# Designing a nanobody against a Novacetimonas restriction endonuclease

The target was a restriction endonuclease from Novacetimonas.

Target sequence: MGEKRKQTSSKTEVHNEPAIEVKSNKVTLTVLNDTIRKKESVGAELIAIVSTQGFTKPAREEAKKRNISVAVIPEAVIIEHRKDREKDKK

Starting nanobody, numbered sequentially rather than by an antibody scheme: QVQLVESGGGLVQPGGSLRLSCVASGFTSRFAIMNWFRQAPGKEREFVAGVNIFLDETYYADSVKGRFTVSRDDAKNTVYLQMNSLKPEDTGVYYCKRTEIILGEFLWGQGTQVTVSS

Structure prediction before any mutation:
């Protein structure tokens, strides 16, 4: 039986695990740096960050410097994804 | 429902090659990453290589760069790890892990043994 879990740093013994973060807001340099710190605190390494609202120029430059990929996803894509879960119930 | 099944492990001589497969069944979302990890006896599980399925970007640990290649077959919902120029240090149980990035859910496979020895 496969085990379904939320990621926790205390249970996996995995170090520097690659991670991706999705943000509903515009990503500023402050938001990017906070996200990096948060992932590092749980033993993860941010490799990509995805925004529905885009990135400021300083944030894009810092992401590039750190080899963190950036992308923009329309919010409608996120909404559609959640509705697919509802269709699995029918 | 959802499952990850690794396969392709085995016994191989140094310098040899193996291709591991990780089949993801019950998943339909492209918003995921698929990572390979390995664990040698007495050591912590370590990241090996992976792919961001959404951005179609691969990434590798320094110890395997140039020797291992991640590829995928979306029609079969499968991610591969091609391992070339294998060394005894590559010996271990290889695991795939799928993380769905919008909902934050993840799943580990059961692992497949790779042994590199004379």
């Amino acid at each position: 039986m496969g085990e379904k879990r939320k990621q926790t740093s205390s249970k996996t013994e995995v170090h520097n695990e690659p991670a991706i973060e999705v943000k509903s807001n515009k990503v500023t340099l402050t938001v990017l740096n906070d996200t990096i710190r948060k992932k590092e605190s749980v033993g993860a390494e941010l490799i990509a960050i995805v925004s529905t609202q885009g990135f400021t120029k300083p944030a894009r430059e810092e992401a590039k410097k750190r080899n963190i990929s950036v992308a923009v996803i329309p919010e409608a894509v996120i909404i559609e994804h959640r509705k697919d879960r509802e269709k699995d119930k029918k | 429902q959802v499952q990850l099944v690794e396969s392709g492990g085995g016994l191989v001589q140094p310098g040899g090659s193996l291709r591991l497969s990780c089949v993801a069944s019950g998943f339909t979302s492209r918003f995921a990453i698929m990572n390979w990890f390995r664990q040698a006896p007495g050591k912590e599980r370590e990241f090996v290589a992976g792919v961001n399925i959404f951005l179609d970007e691969t990434y590798y640990a320094d110890s395997v760069k140039g020797r291992f290649t991640v590829s995928r077959d979306d029609a079969k919902n499968t991610v591969y790890l091609q391992m070339n120029s294998l060394k005894p240090e590559d010996t271990g149980v290889y695991y795939c892990k799928r993380t769905e990035i919008i909902l934050g859910e993840f799943l580990w496979g059961q692992g497949t043994q790779v042994t590199v020895s004379s």

All structures and binding effects described here were computed, not measured.

## The target's strands and Glu17

In step 1, the binder received N35P and L55R and was predicted to bind worse than the incumbent, here the starting design. In CDR1, Pro35 rested against target Pro18, which Asn35 had only grazed. In CDR2, Arg55 replaced leucine's faint contacts with a hydrogen bond to the backbone of target Val70. These contacts did not explain the loss, although proline may have strained the binder's backbone.

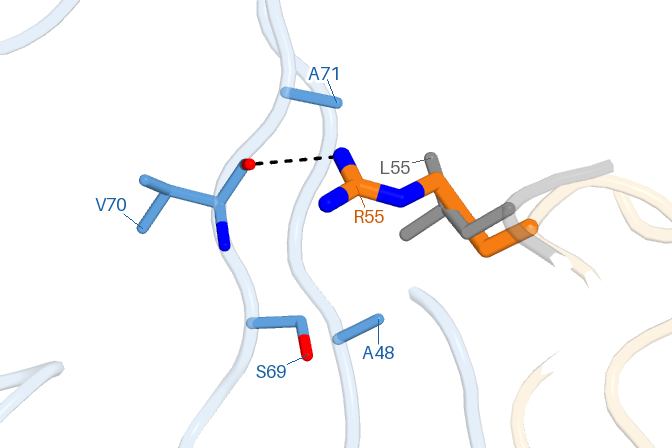
L55R beside target Ala48, Ser69, Val70 and Ala71, with the old side chain gray, the new one orange and target residues blue. In every panel, a dashed line is a polar contact in that particular model; the description keeps to bonds found in a majority of the models.

Step 2 placed I33M, E57Q and T99R on the binder, and predicted affinity increased relative to the incumbent. The longer, flexible Met33 kept isoleucine's contact with target Ile20 and also reached Pro18 and Ile47. In CDR3, Arg99 formed a salt bridge with target Glu17, which threonine had scarcely reached, while binder Gln57 preserved a hydrogen bond to target Ser69. Wider nonpolar coverage and charge pairing may both have helped. All three substitutions were carried forward.

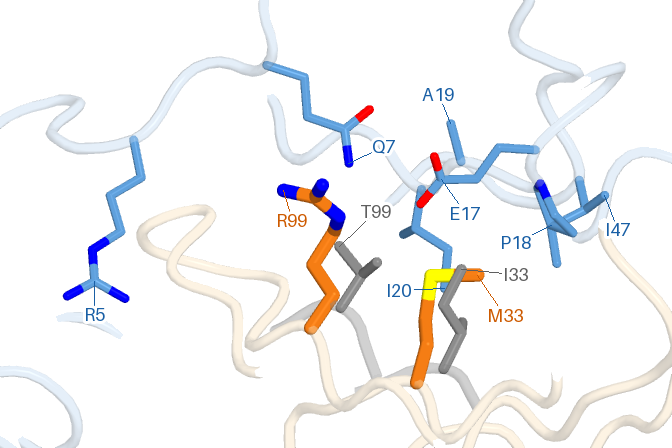
I33M and T99R with target Glu17, Pro18, Ile20 and Ile47.

In step 3, the predicted affinity of the N35M and I101R variant came out far behind the incumbent's. The variant could not be placed reliably on the target, so its contacts were unknown. Binder Ile101 had lain against target Ile20 and Val22, a nonpolar patch probably ill suited to arginine's charge, though the bulkier Met35 could also have contributed.

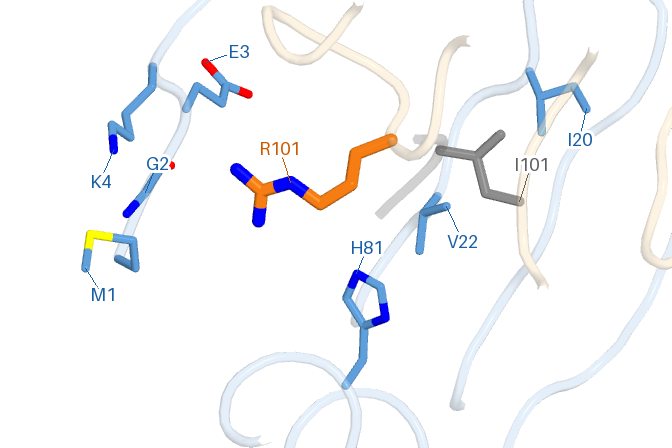
I101R laid onto the incumbent's pose, near target Ile20, Val22 and His81.

In step 4, K97E and R99N seemed, in the model, strongly unfavorable to binding. The incumbent's Lys97 and Arg99 had both formed salt bridges with target Glu17. Now Asn99 had no lasting contact and Glu97 brought a negative charge close to that glutamate, presumably turning attraction into repulsion. Binder Glu100 also lost its hold on target His81.

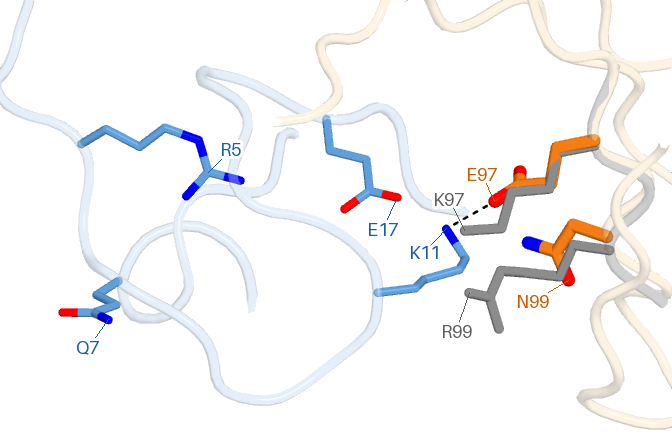
K97E and R99N with target Arg5, Gln7, Lys11 and Glu17.

## The aromatic residues of CDR1

Introduced into the incumbent in step 5, F31G and K97S produced a large loss in predicted binding. No dependable arrangement of the complex emerged. Binder Phe31 had covered target Ile73 and Val77, and binder Lys97 had paired with target Glu17, so removing the ring, the charge or both could have been responsible.

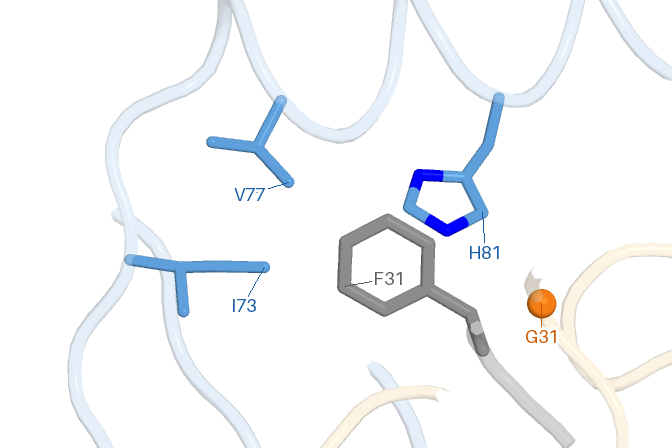
F31G with target Ile73, Val77 and His81.

In step 6, the F27Y and F31W variant was predicted to bind about as well as the incumbent. Binder Trp31 met target Ile73 and Val77, as phenylalanine had. Tyr27, at a previously unengaged binder position, packed against target His81 and hydrogen-bonded to it. However, binder Thr28 and Ser29 lost their hydrogen bonds to target Asp88 and His81, perhaps cancelling any benefit. The incumbent was retained.

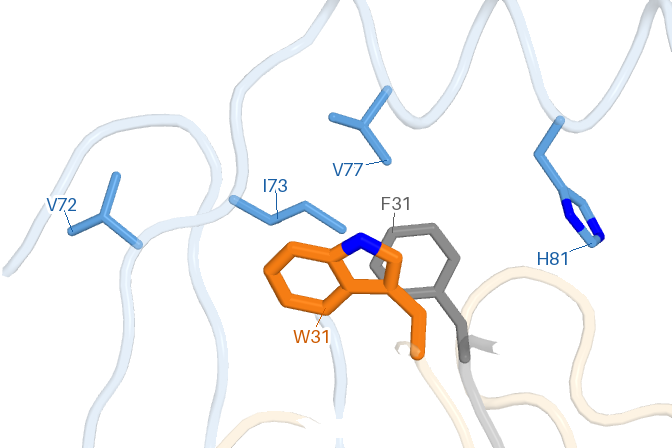
F31W with target Val72, Ile73, Val77 and His81.

## The strand surface and its acidic edge

Step 7 placed L55F, I101L and F106S on the binder, and predicted affinity decreased relative to the incumbent. Phe55 spread beyond target Ala71 to Ala48, Val50, Ser69 and Val70. Meanwhile Leu101 kept target Ile20 but lost Val22, and Ser106 gave up slight contacts with target Arg5 and Gln7. Binder Arg99 also lost its bridge to target Glu17 and lay near the target's like-charged Lys39. The CDR3 losses may have outweighed the wider CDR2 contact.

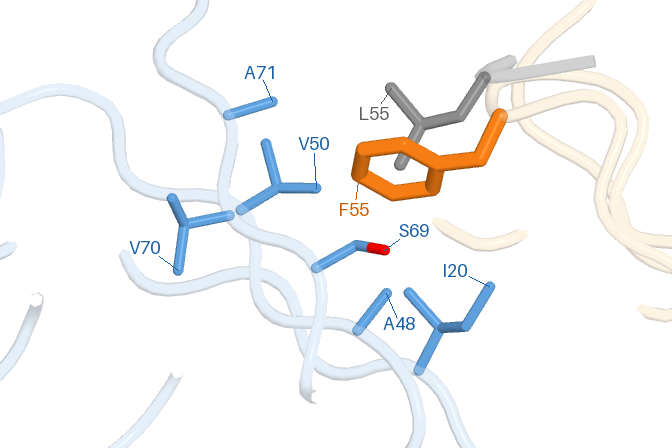
L55F with target Ala48, Val50, Ser69, Val70 and Ala71.

In step 8, the computed affinity of the M33I, Q57E and R99N variant came out behind the incumbent's. Binder Ile33 touched target Ala19 and Ile20 but lacked methionine's reach to Pro18 and Ile47. Asn99 offered target Glu17 a hydrogen bond in place of a salt bridge, and Glu57 still bonded to target Ser69. This near reversal of step 2 supported the earlier interpretation without separating the substitutions.

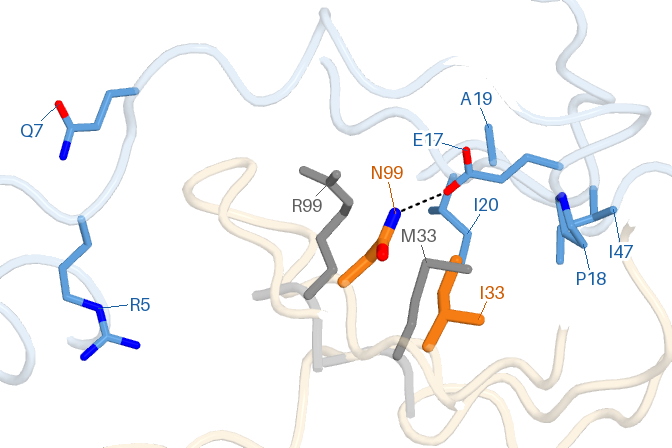
M33I and R99N with target Glu17, Pro18, Ala19, Ile20 and Ile47.

In step 9, G26H, K97S and R99V appeared highly unfavorable to predicted binding when placed in the incumbent. Binder position 26 had no persistent contact before or after. Neither Ser97 nor Val99 engaged target Glu17, and the binder shifted, separating its Phe37 from target Val14. As in step 4, positive charge opposite Glu17 seemed to matter.

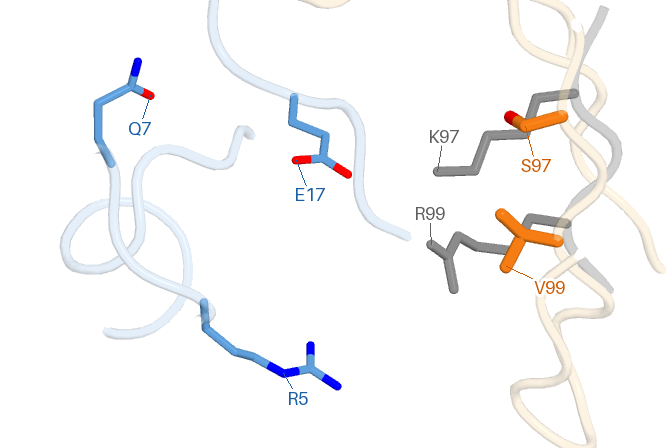
R99V and K97S with target Arg5, Gln7 and Glu17.

## CDR3 and the target helix

Introduced into the incumbent in step 10, N35T and E100D produced a gain in predicted binding. The shorter Asp100 kept glutamate's hydrogen bond and packing with target His81, while Thr35 lost a marginal contact with target Pro18. Binder Gln57 gained contact with target Ile47, but binder Arg99 lost its bridge to target Glu17, suggesting that this second bridge was dispensable. The contacts did not clearly explain the gain. Both substitutions were carried forward.

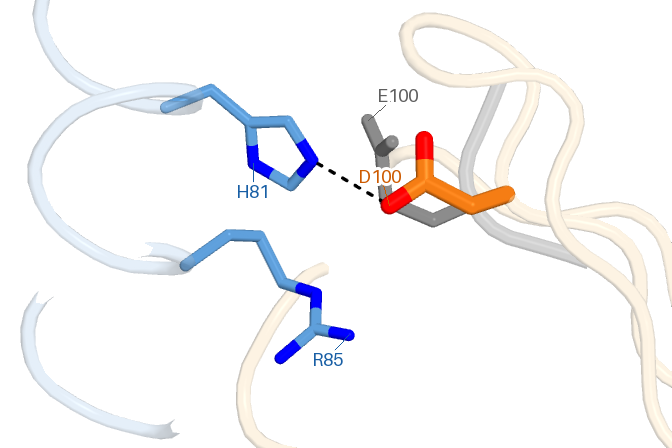
E100D with target His81 and Arg85.

In step 11, the L103P and L107F variant was predicted to bind far worse than the incumbent. Binder Leu103 had lain across target His81, Arg82 and Arg85, whereas proline reached only Arg85. Binder position 107 remained unengaged. Binder Asp100 left target His81 for a salt bridge with Arg85, and binder Arg99 regained target Glu17. The added charge pairs apparently could not replace a close fit against the helix.

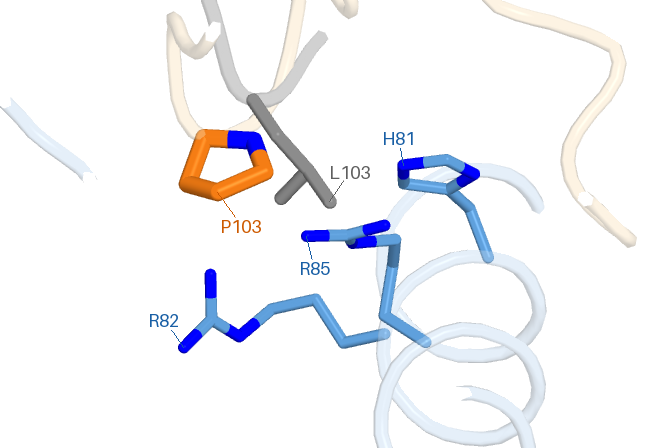
L103P with target His81, Arg82 and Arg85.

Step 12 placed D100E, L103G and F106H on the binder, and modelled affinity fell relative to the incumbent. Gly103, lacking a side chain, lost leucine's helix contacts, and Glu100 only brushed target His81. His106 met target Thr8 just as phenylalanine had. A looser fit on the helix was again the likely cause.

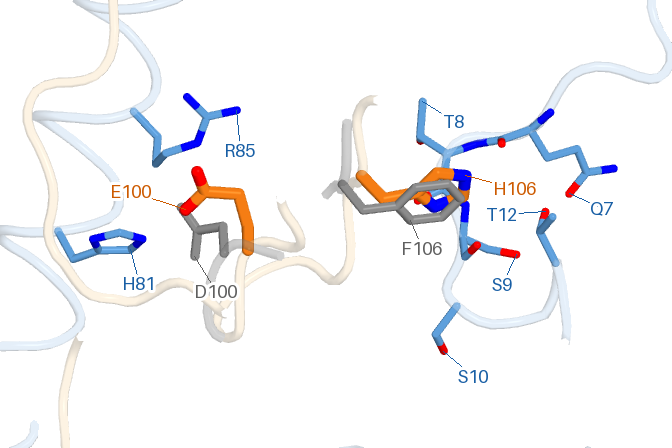
F106H and D100E with target Thr8, His81 and Arg85.

In step 13, the expected affinity of the K97V and L107Y variant came out behind the incumbent's. Binder Tyr107 hydrogen-bonded to target Arg85, where leucine had made no stable contact, but Val97 could not pair with target Glu17. The binder also lost packing against target Val14, Ala19 and Val50. The new hydrogen bond was seemingly too little compensation.

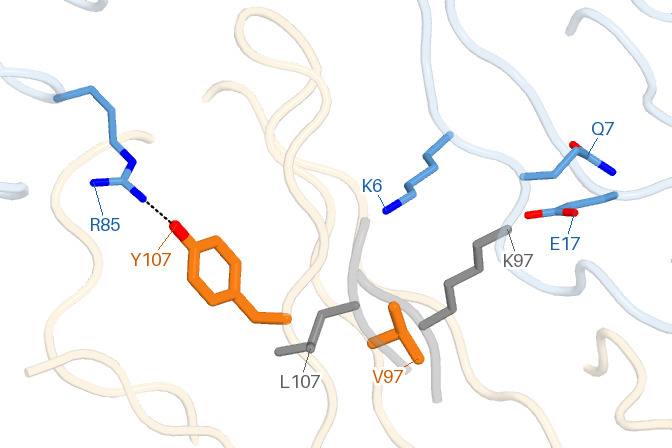
L107Y and K97V with target Lys6, Gln7, Glu17 and Arg85.

## CDR1 and the target helix

In step 14, F31Y and A32V seemed, in the model, favorable to binding. Binder Tyr31 kept phenylalanine's contacts with target Val77 and His81, and Val32, like alanine, made no lasting contact. The difference appeared at binder Phe27, which settled against target His81, Asp84 and Arg85. The pair may therefore have acted indirectly by reshaping CDR1, and the variant became the incumbent.

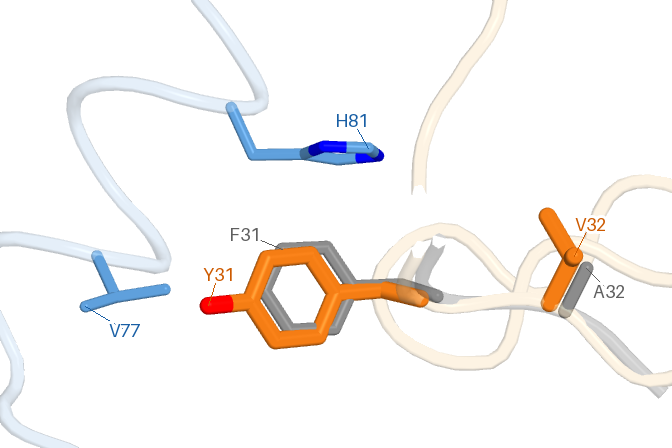
F31Y and A32V with target Val77 and His81.

Introduced into the incumbent in step 15, F27W and L55E produced a large loss in computed binding. Trp27 retained target His81, Arg85 and Asp88 but lost Asp84. Glu55 hydrogen-bonded to target Ser69, which leucine had only skimmed, while binder Asn52 and Tyr59 parted from target Ile20 and Pro18, respectively. A charge beside the largely nonpolar strands may have disturbed CDR2, or the larger ring may have fitted the helix poorly.

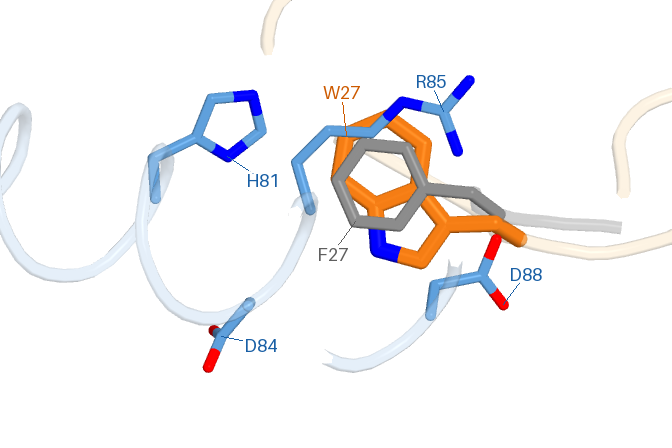
F27W with target His81, Asp84, Arg85 and Asp88.

In step 16, the F27T, Y31D and Y59F variant was predicted to bind far worse than the incumbent. The small Thr27 lost all of phenylalanine's helix contacts, and Asp31 hydrogen-bonded to target His81 but no longer covered Val77. Phe59 preserved tyrosine's contacts with target Pro18 and Ile47, so removal of the CDR1 rings was the likelier cause.

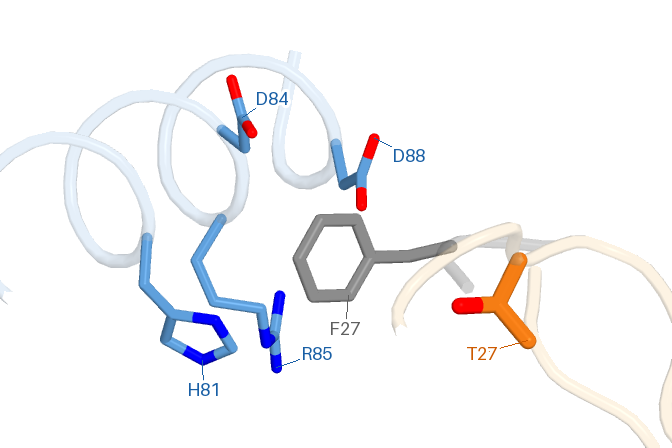
F27T with target His81, Asp84, Arg85 and Asp88.

## The interface as a whole

The best design came from step 14. It carried F31Y, A32V, I33M, N35T, E57Q, T99R and E100D, had a confidently modelled interface, and was predicted to bind far better than the starting nanobody.

Final sequence: QVQLVESGGGLVQPGGSLRLSCVASGFTSRYVMMTWFRQAPGKEREFVAGVNIFLDQTYYADSVKGRFTVSRDDAKNTVYLQMNSLKPEDTGVYYCKRRDIILGEFLWGQGTQVTVSS

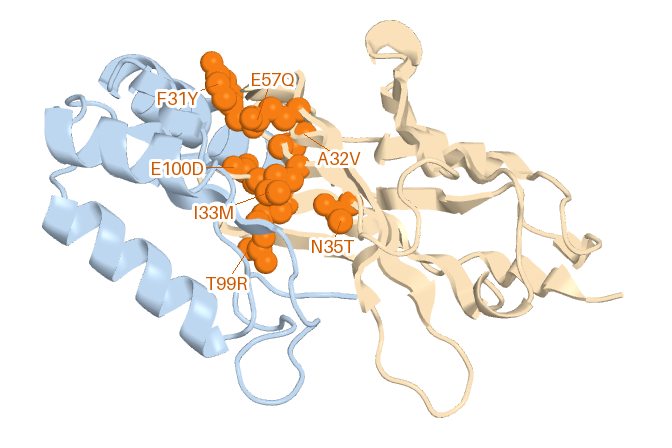
The final complex, with the target pale blue, the binder pale orange and side chains that differ from the start as orange spheres.

Because substitutions were always made in groups, preferences at single positions remained inferences. Along the target helix around His81, the predictions favored a binder with aromatic Phe27 and Tyr31, a short acidic Asp100 and an aliphatic Leu103. Over the target strand from Pro18 to Val22, they favored the binder's nonpolar Met33 and Ile101. Opposite target Glu17 they favored positive charge, especially binder Lys97, whose salt bridge persisted in the final design while that of Arg99 did not.

The predictions disfavored variants that replaced binder Lys97, removed the CDR1 rings, put proline or glycine at binder position 103, or added charge at binder positions 55 or 101. Extra bulk or a new hydrogen bond was no assurance of better predicted binding when existing packing was lost.